The target is a helix-turn-helix domain-containing protein from Gammaproteobacteria: MAKAKEHGVKFGRPTKRTDEIDLEIYNKRKEGVPIGQLAKDYDLGSATIYRILNDVFEKVSTEATKLSLG

The starting binder is a nanobody: QVQLVESGGGSVQAGGSLRLSCAASGSISSFLGMGWFRQAPGKEREGVAALSLDTIELYYANSVKGRFTVSLDNAKNTVYLQMNSLKPEDTALYYCAAERRPPRDLLSASEYAYWGQGTQVTVSA

The two are predicted to dock like this:
């Protein structure tokens, strides 16, 4: 049965947040995935999801500003 | 209790650049909308550039697209407006605004509860 993989996410140590995971969350939000669904999918609190979105947006907006200068 | 303080205004010749800053007294992550507005003498206040931290979207007025960009510095609780290729028509008092609730029209001043006092931008021909 297809159960073995899902329990590990819920009970393990918090998975390493990486730039890749953060960017994945950001892109899904831009595609319209609700905050609550992201919280469920990644086993994170909604406040943490917003923090991730803010952090990635900071990086993206800073790079866009650099391109506009040059 | 949230205070927004704009800075970076000044005088520049057409074609020049300025960077405006909007420093918040609290964490900017507590806001779901942040925007820049401007008002020239005898004109209505207009939305210039805004971002939604709820939907992760950026909006720019048509008159500034390609010339102005918004960015964040979370460590400083600051939002920037980089203004390039400035024109005399950009002359105005520039305001920073913020809102805790999800904004529906990011370039509408009525969506925002928190406002700074403004910083003057003057662009000479």
């Amino acid at each position: 049965m297809a159960k073995a993989k899902e329990h590990g996410v819920k009970f393990g140590r918090p998975t390493k947040r990486t730039d890749e995971i953060d960017l994945e969350i950001y892109n899904k939000r831009k595609e319209g995935v609700p905050i609550g669904q992201l919280a469920k999918d990644y086993d994170l609190g909604s406040a943490t999801i917003y923090r991730i979105l803010n952090d990635v947006f900071e990086k993206v907006s800073t790079e866009a500003t650099k391109l506009s200068l040059g | 209790q949230v205070q927004l303080v704009e800075s970076g205004g000044g005088s520049v010749q057409a074609g020049g650049s300025l960077r405006l800053s909007c420093a918040a007294s609290g964490s900017i992550s507590s806001f779901l909308g942040m925007g820049w507005f401007r008002q020239a003498p005898g004109k209505e206040r207009e939305g210039v550039a805004a971002l939604s931290l709820d939907t992760i979207e950026l909006y720019y007025a048509n008159s500034v697209k390609g010339r102005f960009t918004v960015s964040l510095d979370n460590a400083k609780n600051t939002v920037y407006l980089q203004m390039n290729s400035l024109k005399p028509e950009d002359t105005a008092l520039y305001y920073c605004a913020a809102e805790r609730r999800p904004p529906r029209d990011l370039l509408s001043a009525s969506e925002y509860a928190y406002w700074g006092q403004g910083t003057q931008v003057t662009v000479s021909a």

Nothing here is measured in a lab: the structures are modelled, and each outcome is called from a computed interface score. Residues are numbered sequentially along each chain, not by an antibody scheme.

The nanobody lies against a helical surface. In its CDR2, L51 and L58 rest on target F57, I56 meets target Y26, K30 and L53, and D54 binds target R29 and Y50. Its CDR1 residue L32 also touches that tyrosine, while framework residues T69, S71, L72, N74 and Q82 follow the target from N54 to L69. Each mutant is compared with the reference, the best design so far.

Problem. Binder I56 lies against target Y26, K30 and L53. What does I56F do?

Solution. Predicted affinity increases, and this mutant becomes the reference. The ring sits against target L53, N54 and F57, while binder L32 and D54 lose their contacts with target Y50, and binder L72 its packing on target E58. A broad aromatic face probably suits this largely nonpolar patch well enough to outweigh those losses.

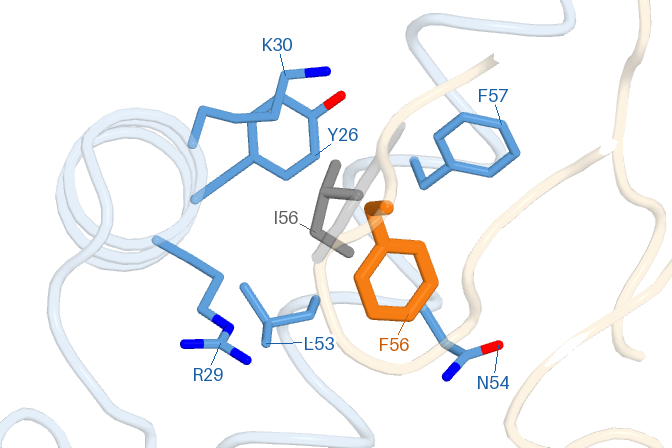
I56F, with the old side chain in gray, the new one in orange, and target Y26, R29, K30, L53, N54 and F57 in blue. Throughout, dashed lines are the polar contacts of just the one model drawn; the text follows the consensus of the predictions, so the two can differ.

Problem. Binder D54 holds target R29 through a salt bridge and a backbone hydrogen bond. How does D54G fare?

Solution. It is predicted to bind far worse, and the model finds no reliable placement. Glycine removes the charge that pairs with the arginine and may also loosen the loop.

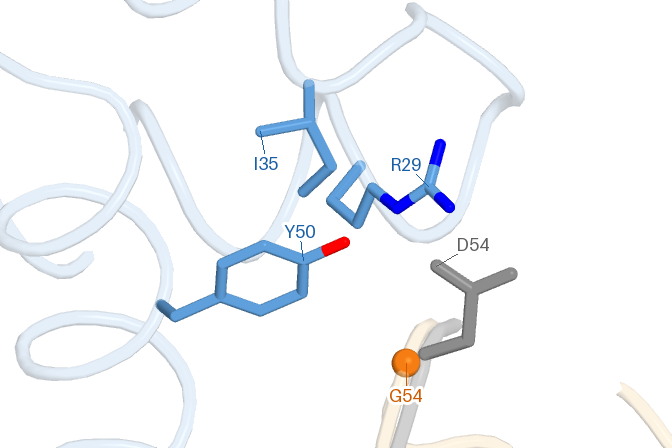
D54G overlaid on the reference pose, with target R29, I35 and Y50.

Problem. Binder F56 covers target L53, N54 and F57. What follows from F56P?

Solution. Computed binding goes down sharply, leaving the pose uncertain. Proline gives up the aromatic surface and constrains the backbone, and either could upset CDR2.

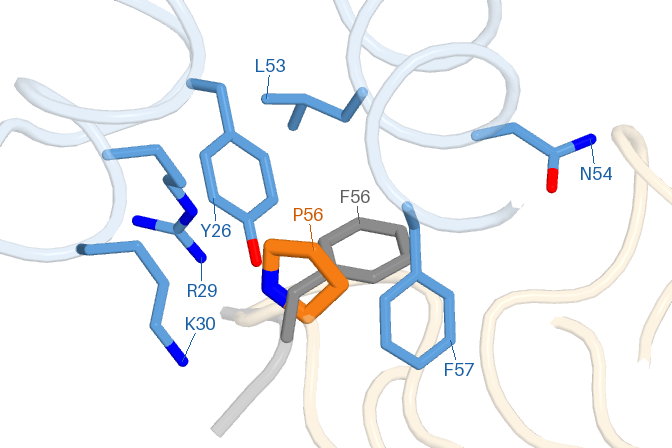
F56P beside target Y26, R29, K30, L53, N54 and F57.

Problem. Binder L53 only grazes target Y50 and N54. Does the isomer swap L53I matter?

Solution. The mutant comes out far behind in the prediction, with no dependable complex. Such light contacts do not explain this. Branching next to the backbone may disturb the loop's shape.

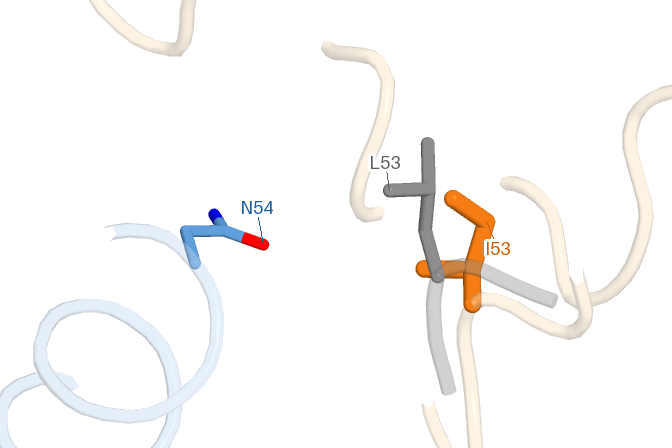
L53I near target N54.

Problem. F56L puts an aliphatic side chain where the binder's ring meets target L53, N54 and F57. What happens?

Solution. Predicted affinity decreases steeply, and no convincing pose emerges. Hydrophobicity alone seems insufficient. Since isoleucine gives a workable starting pose, shape probably matters too.

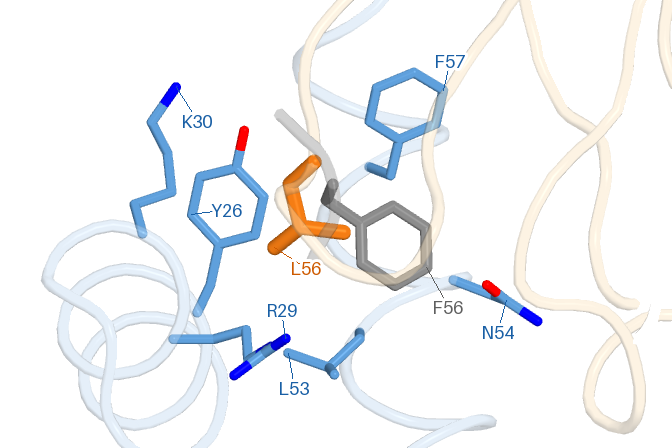
F56L with target Y26, R29, K30, L53, N54 and F57.

Problem. L53V shortens the binder leucine at the edge of target Y50 and N54. What is the effect?

Solution. It is far inferior by the score and has no settled placement. Valine shares isoleucine's branched beta carbon, which strengthens the suspicion that this position dislikes that shape.

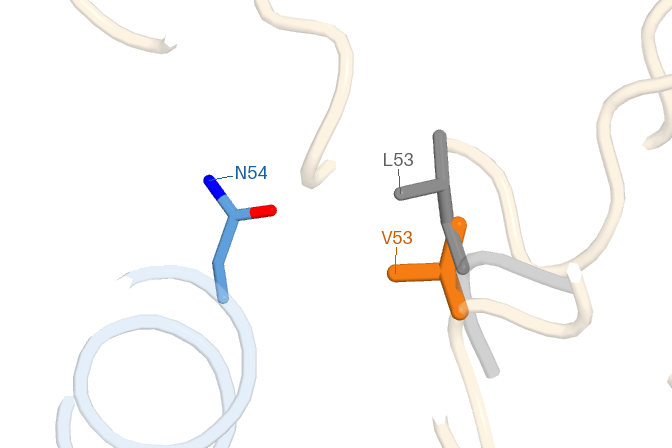
L53V near target N54.

Problem. F56R replaces the ring on target L53, N54 and F57 with a long, charged side chain. How does it compare?

Solution. It is predicted to bind much worse, without a trustworthy pose. A positive charge is probably unwelcome on a nonpolar patch bordered by target R29 and K30.

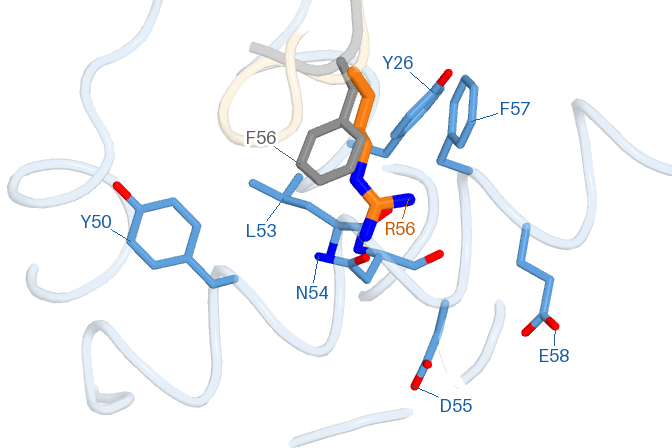
F56R overlaid on the reference pose, with target Y26, Y50, L53, N54, D55, F57 and E58.

Problem. Binder T55 brushes target R29 and K30. What does T55N change?

Solution. Computed binding is essentially level, so T55 stays. The asparagine leans on target R29, but this extra contact apparently adds little.

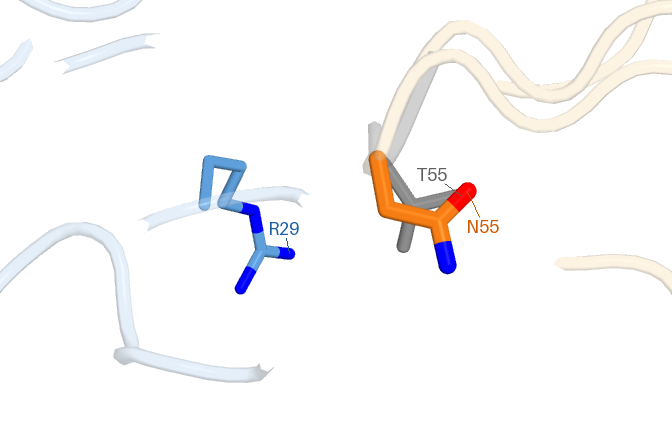
T55N beside target R29.

Problem. Binder L58 rests on target F57. What comes of L58I?

Solution. The mutant is superior by the score and becomes the reference. Isoleucine keeps the same partner, while binder L53 gains a backbone hydrogen bond to target Y50 and contact with target F57, and binder F56 reaches target R29. The benefit seems to come from reseating the whole loop.

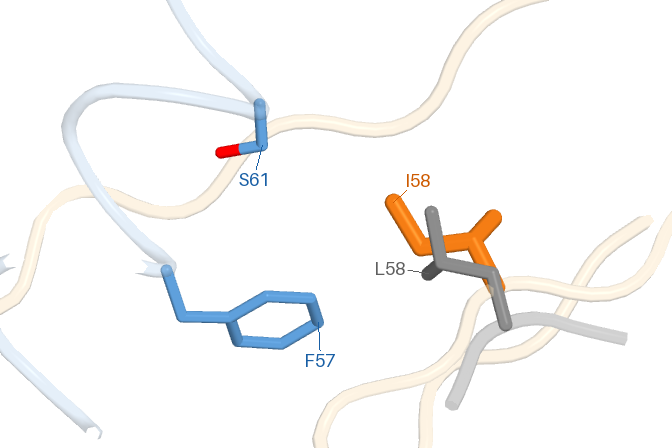
L58I with target F57 and S61.

Problem. Binder E57 makes only glancing contact with target K30 and F57. How does E57W fare?

Solution. Predicted affinity decreases, and the mutation is set aside. The indole lies against target K30, and binder T69 gains a hydrogen bond to target S68. These gains do not explain the drop, though losing a negative charge near the lysine might contribute.

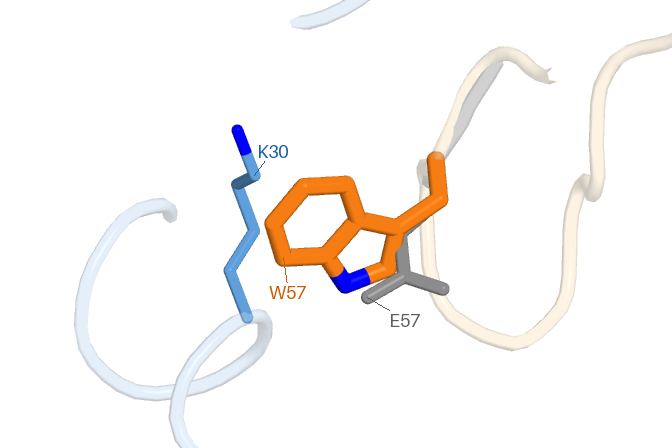
E57W beside target K30.

Problem. Binder F56 now touches target Y26, R29, Y50, L53, N54 and F57. What does F56V do?

Solution. It comes out behind in the prediction. Valine picks up target K30 but no longer reaches target Y50 or N54, and binder L53 loses its backbone hydrogen bond to target Y50. New contacts from binder L32 and D54 to that tyrosine, and from binder L53 to target N54, do not compensate. Like isoleucine, valine holds a pose but probably fills the site less well than the ring.

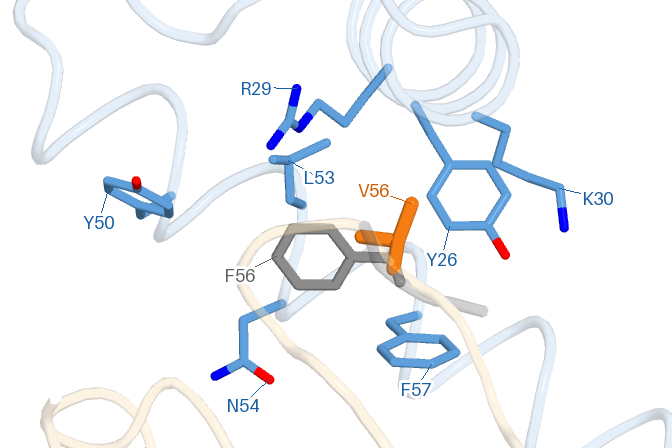
F56V among target Y26, R29, K30, Y50, L53, N54 and F57.

Problem. In CDR1, binder S29 just skims target Y50. What is the result of S29T?

Solution. The prediction is about unchanged, and S29 is kept. Threonine touches target N54, but one added methyl group at the rim seems to count for little.

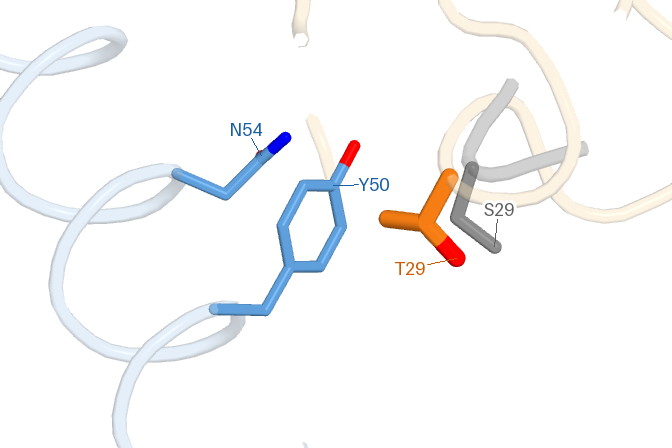
S29T near target Y50 and N54.

Problem. Binder L53 now contacts target F57 and makes a backbone hydrogen bond to target Y50. What about L53H?

Solution. Computed binding goes up, making this the reference. Histidine keeps the contact with target F57 and hydrogen-bonds to target N54. The backbone bond to target Y50 now comes from binder S29, and binder L72 loses its packing on target E58. A flat, polar ring plausibly suits this mixed aromatic and polar spot, and like leucine it is unbranched at the beta carbon.

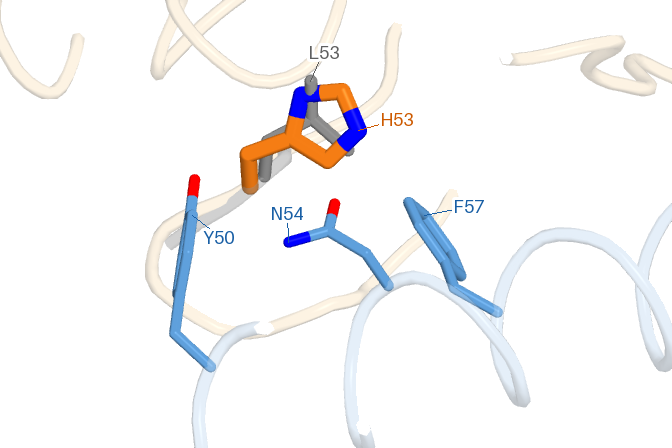
L53H with target Y50, N54 and F57.

Problem. Binder L51 is another partner of target F57. How does L51T compare?

Solution. It is predicted to bind worse. Threonine still touches the ring, but binder N74 loses a hydrogen bond to target E58. Binder H53 and T69 gain hydrogen bonds to target Y50 and S68, respectively, and binder L72 regains its packing on target E58. Even so, a smaller, polar side chain probably covers the phenylalanine less well.

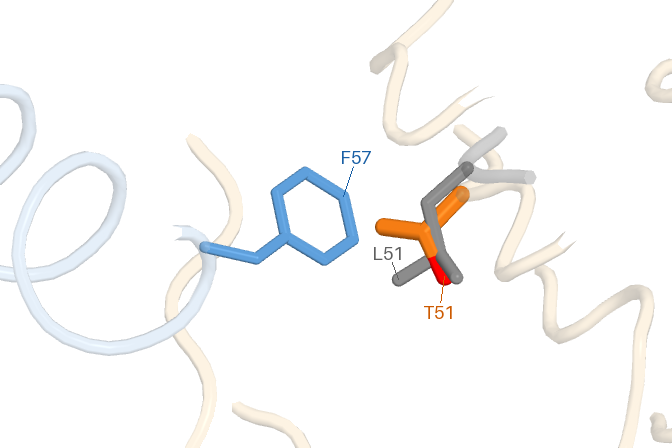
L51T against target F57.

Problem. Binder T55 remains at the fringe of target R29 and K30. What does T55Q do?

Solution. Predicted affinity decreases drastically, and the pose cannot be trusted. The old contacts offer no explanation. Asparagine is tolerated in an earlier reference, so glutamine's extra length or the changed loop around it may be responsible.

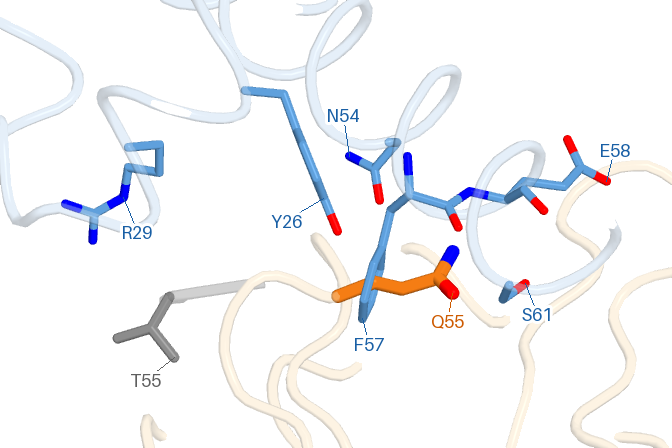
T55Q overlaid on the reference pose, with target Y26, R29, N54, F57, E58 and S61.

Problem. F56G removes the binder side chain that spans target Y26, R29, Y50, L53, N54 and F57. What follows?

Solution. The mutant is far inferior by the score, with no credible docking. Glycine presumably leaves the central patch unfilled and the loop more mobile.

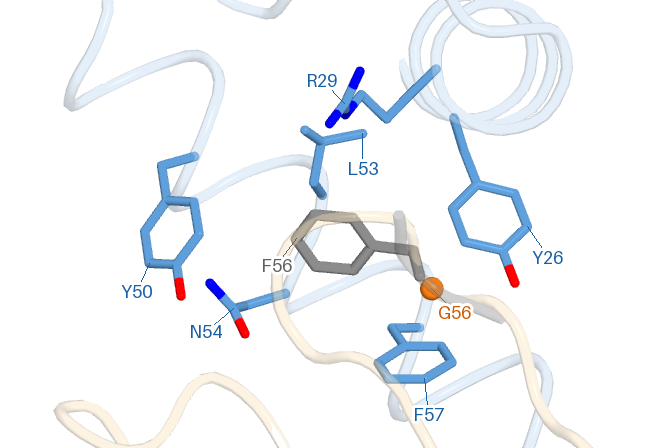
F56G overlaid on the reference pose, with target Y26, R29, Y50, L53, N54 and F57.

Problem. Binder E57 still makes only faint contact with target K30 and F57. How does E57W fare in the reference that carries H53?

Solution. It comes out ahead in the prediction and is kept. Tryptophan lies against target K30 and now also hydrogen-bonds to its backbone, although binder H53 loses its bond to target N54. The two references tested with E57W differ only by L53H, so that mutation reverses its effect, perhaps by positioning the loop so that the indole can make the bond.

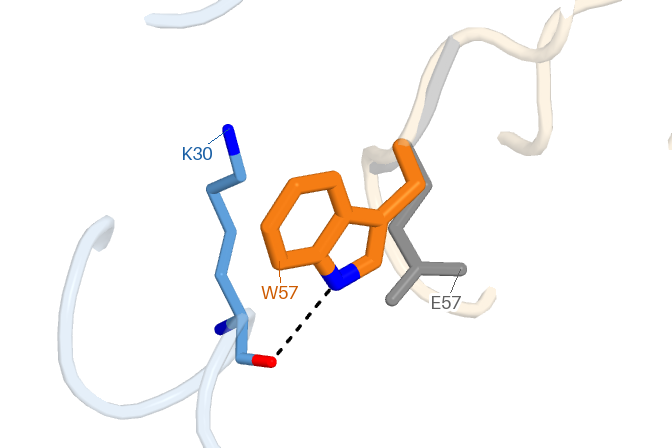
E57W in the H53 background, beside target K30.

This mutant is the best design overall. It carries L53H, I56F, E57W and L58I, has a confidently modelled interface, and is predicted to bind far better than the start.

Its sequence is: QVQLVESGGGSVQAGGSLRLSCAASGSISSFLGMGWFRQAPGKEREGVAALSHDTFWIYYANSVKGRFTVSLDNAKNTVYLQMNSLKPEDTALYYCAAERRPPRDLLSASEYAYWGQGTQVTVSA

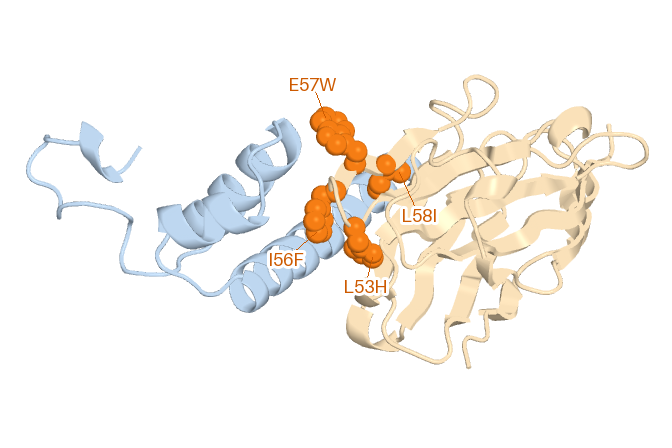
The final complex, with the target in pale blue, the binder in pale orange, and side chains that differ from the start as orange spheres.

The predictions favor a CDR2 that closes around target F57. At binder position 56 they prefer phenylalanine, which also reaches target R29, Y50, L53 and N54, with leucine at 51, histidine at 53 and isoleucine at 58 completing the cover. They favor aspartate at binder 54 to pair with target R29, and tryptophan at 57 against target K30, though only with H53 present. The binder's framework adds packing and hydrogen bonds from target N54 to L69, but no mutation tests it.

On the binder, the predictions argue against small, aliphatic or positively charged replacements at 56, beta-branched residues at 53, glycine at 54, threonine at 51 and glutamine at 55. Even a lightly touching CDR2 residue can matter greatly, and a mutation's computed effect can depend on its neighbours.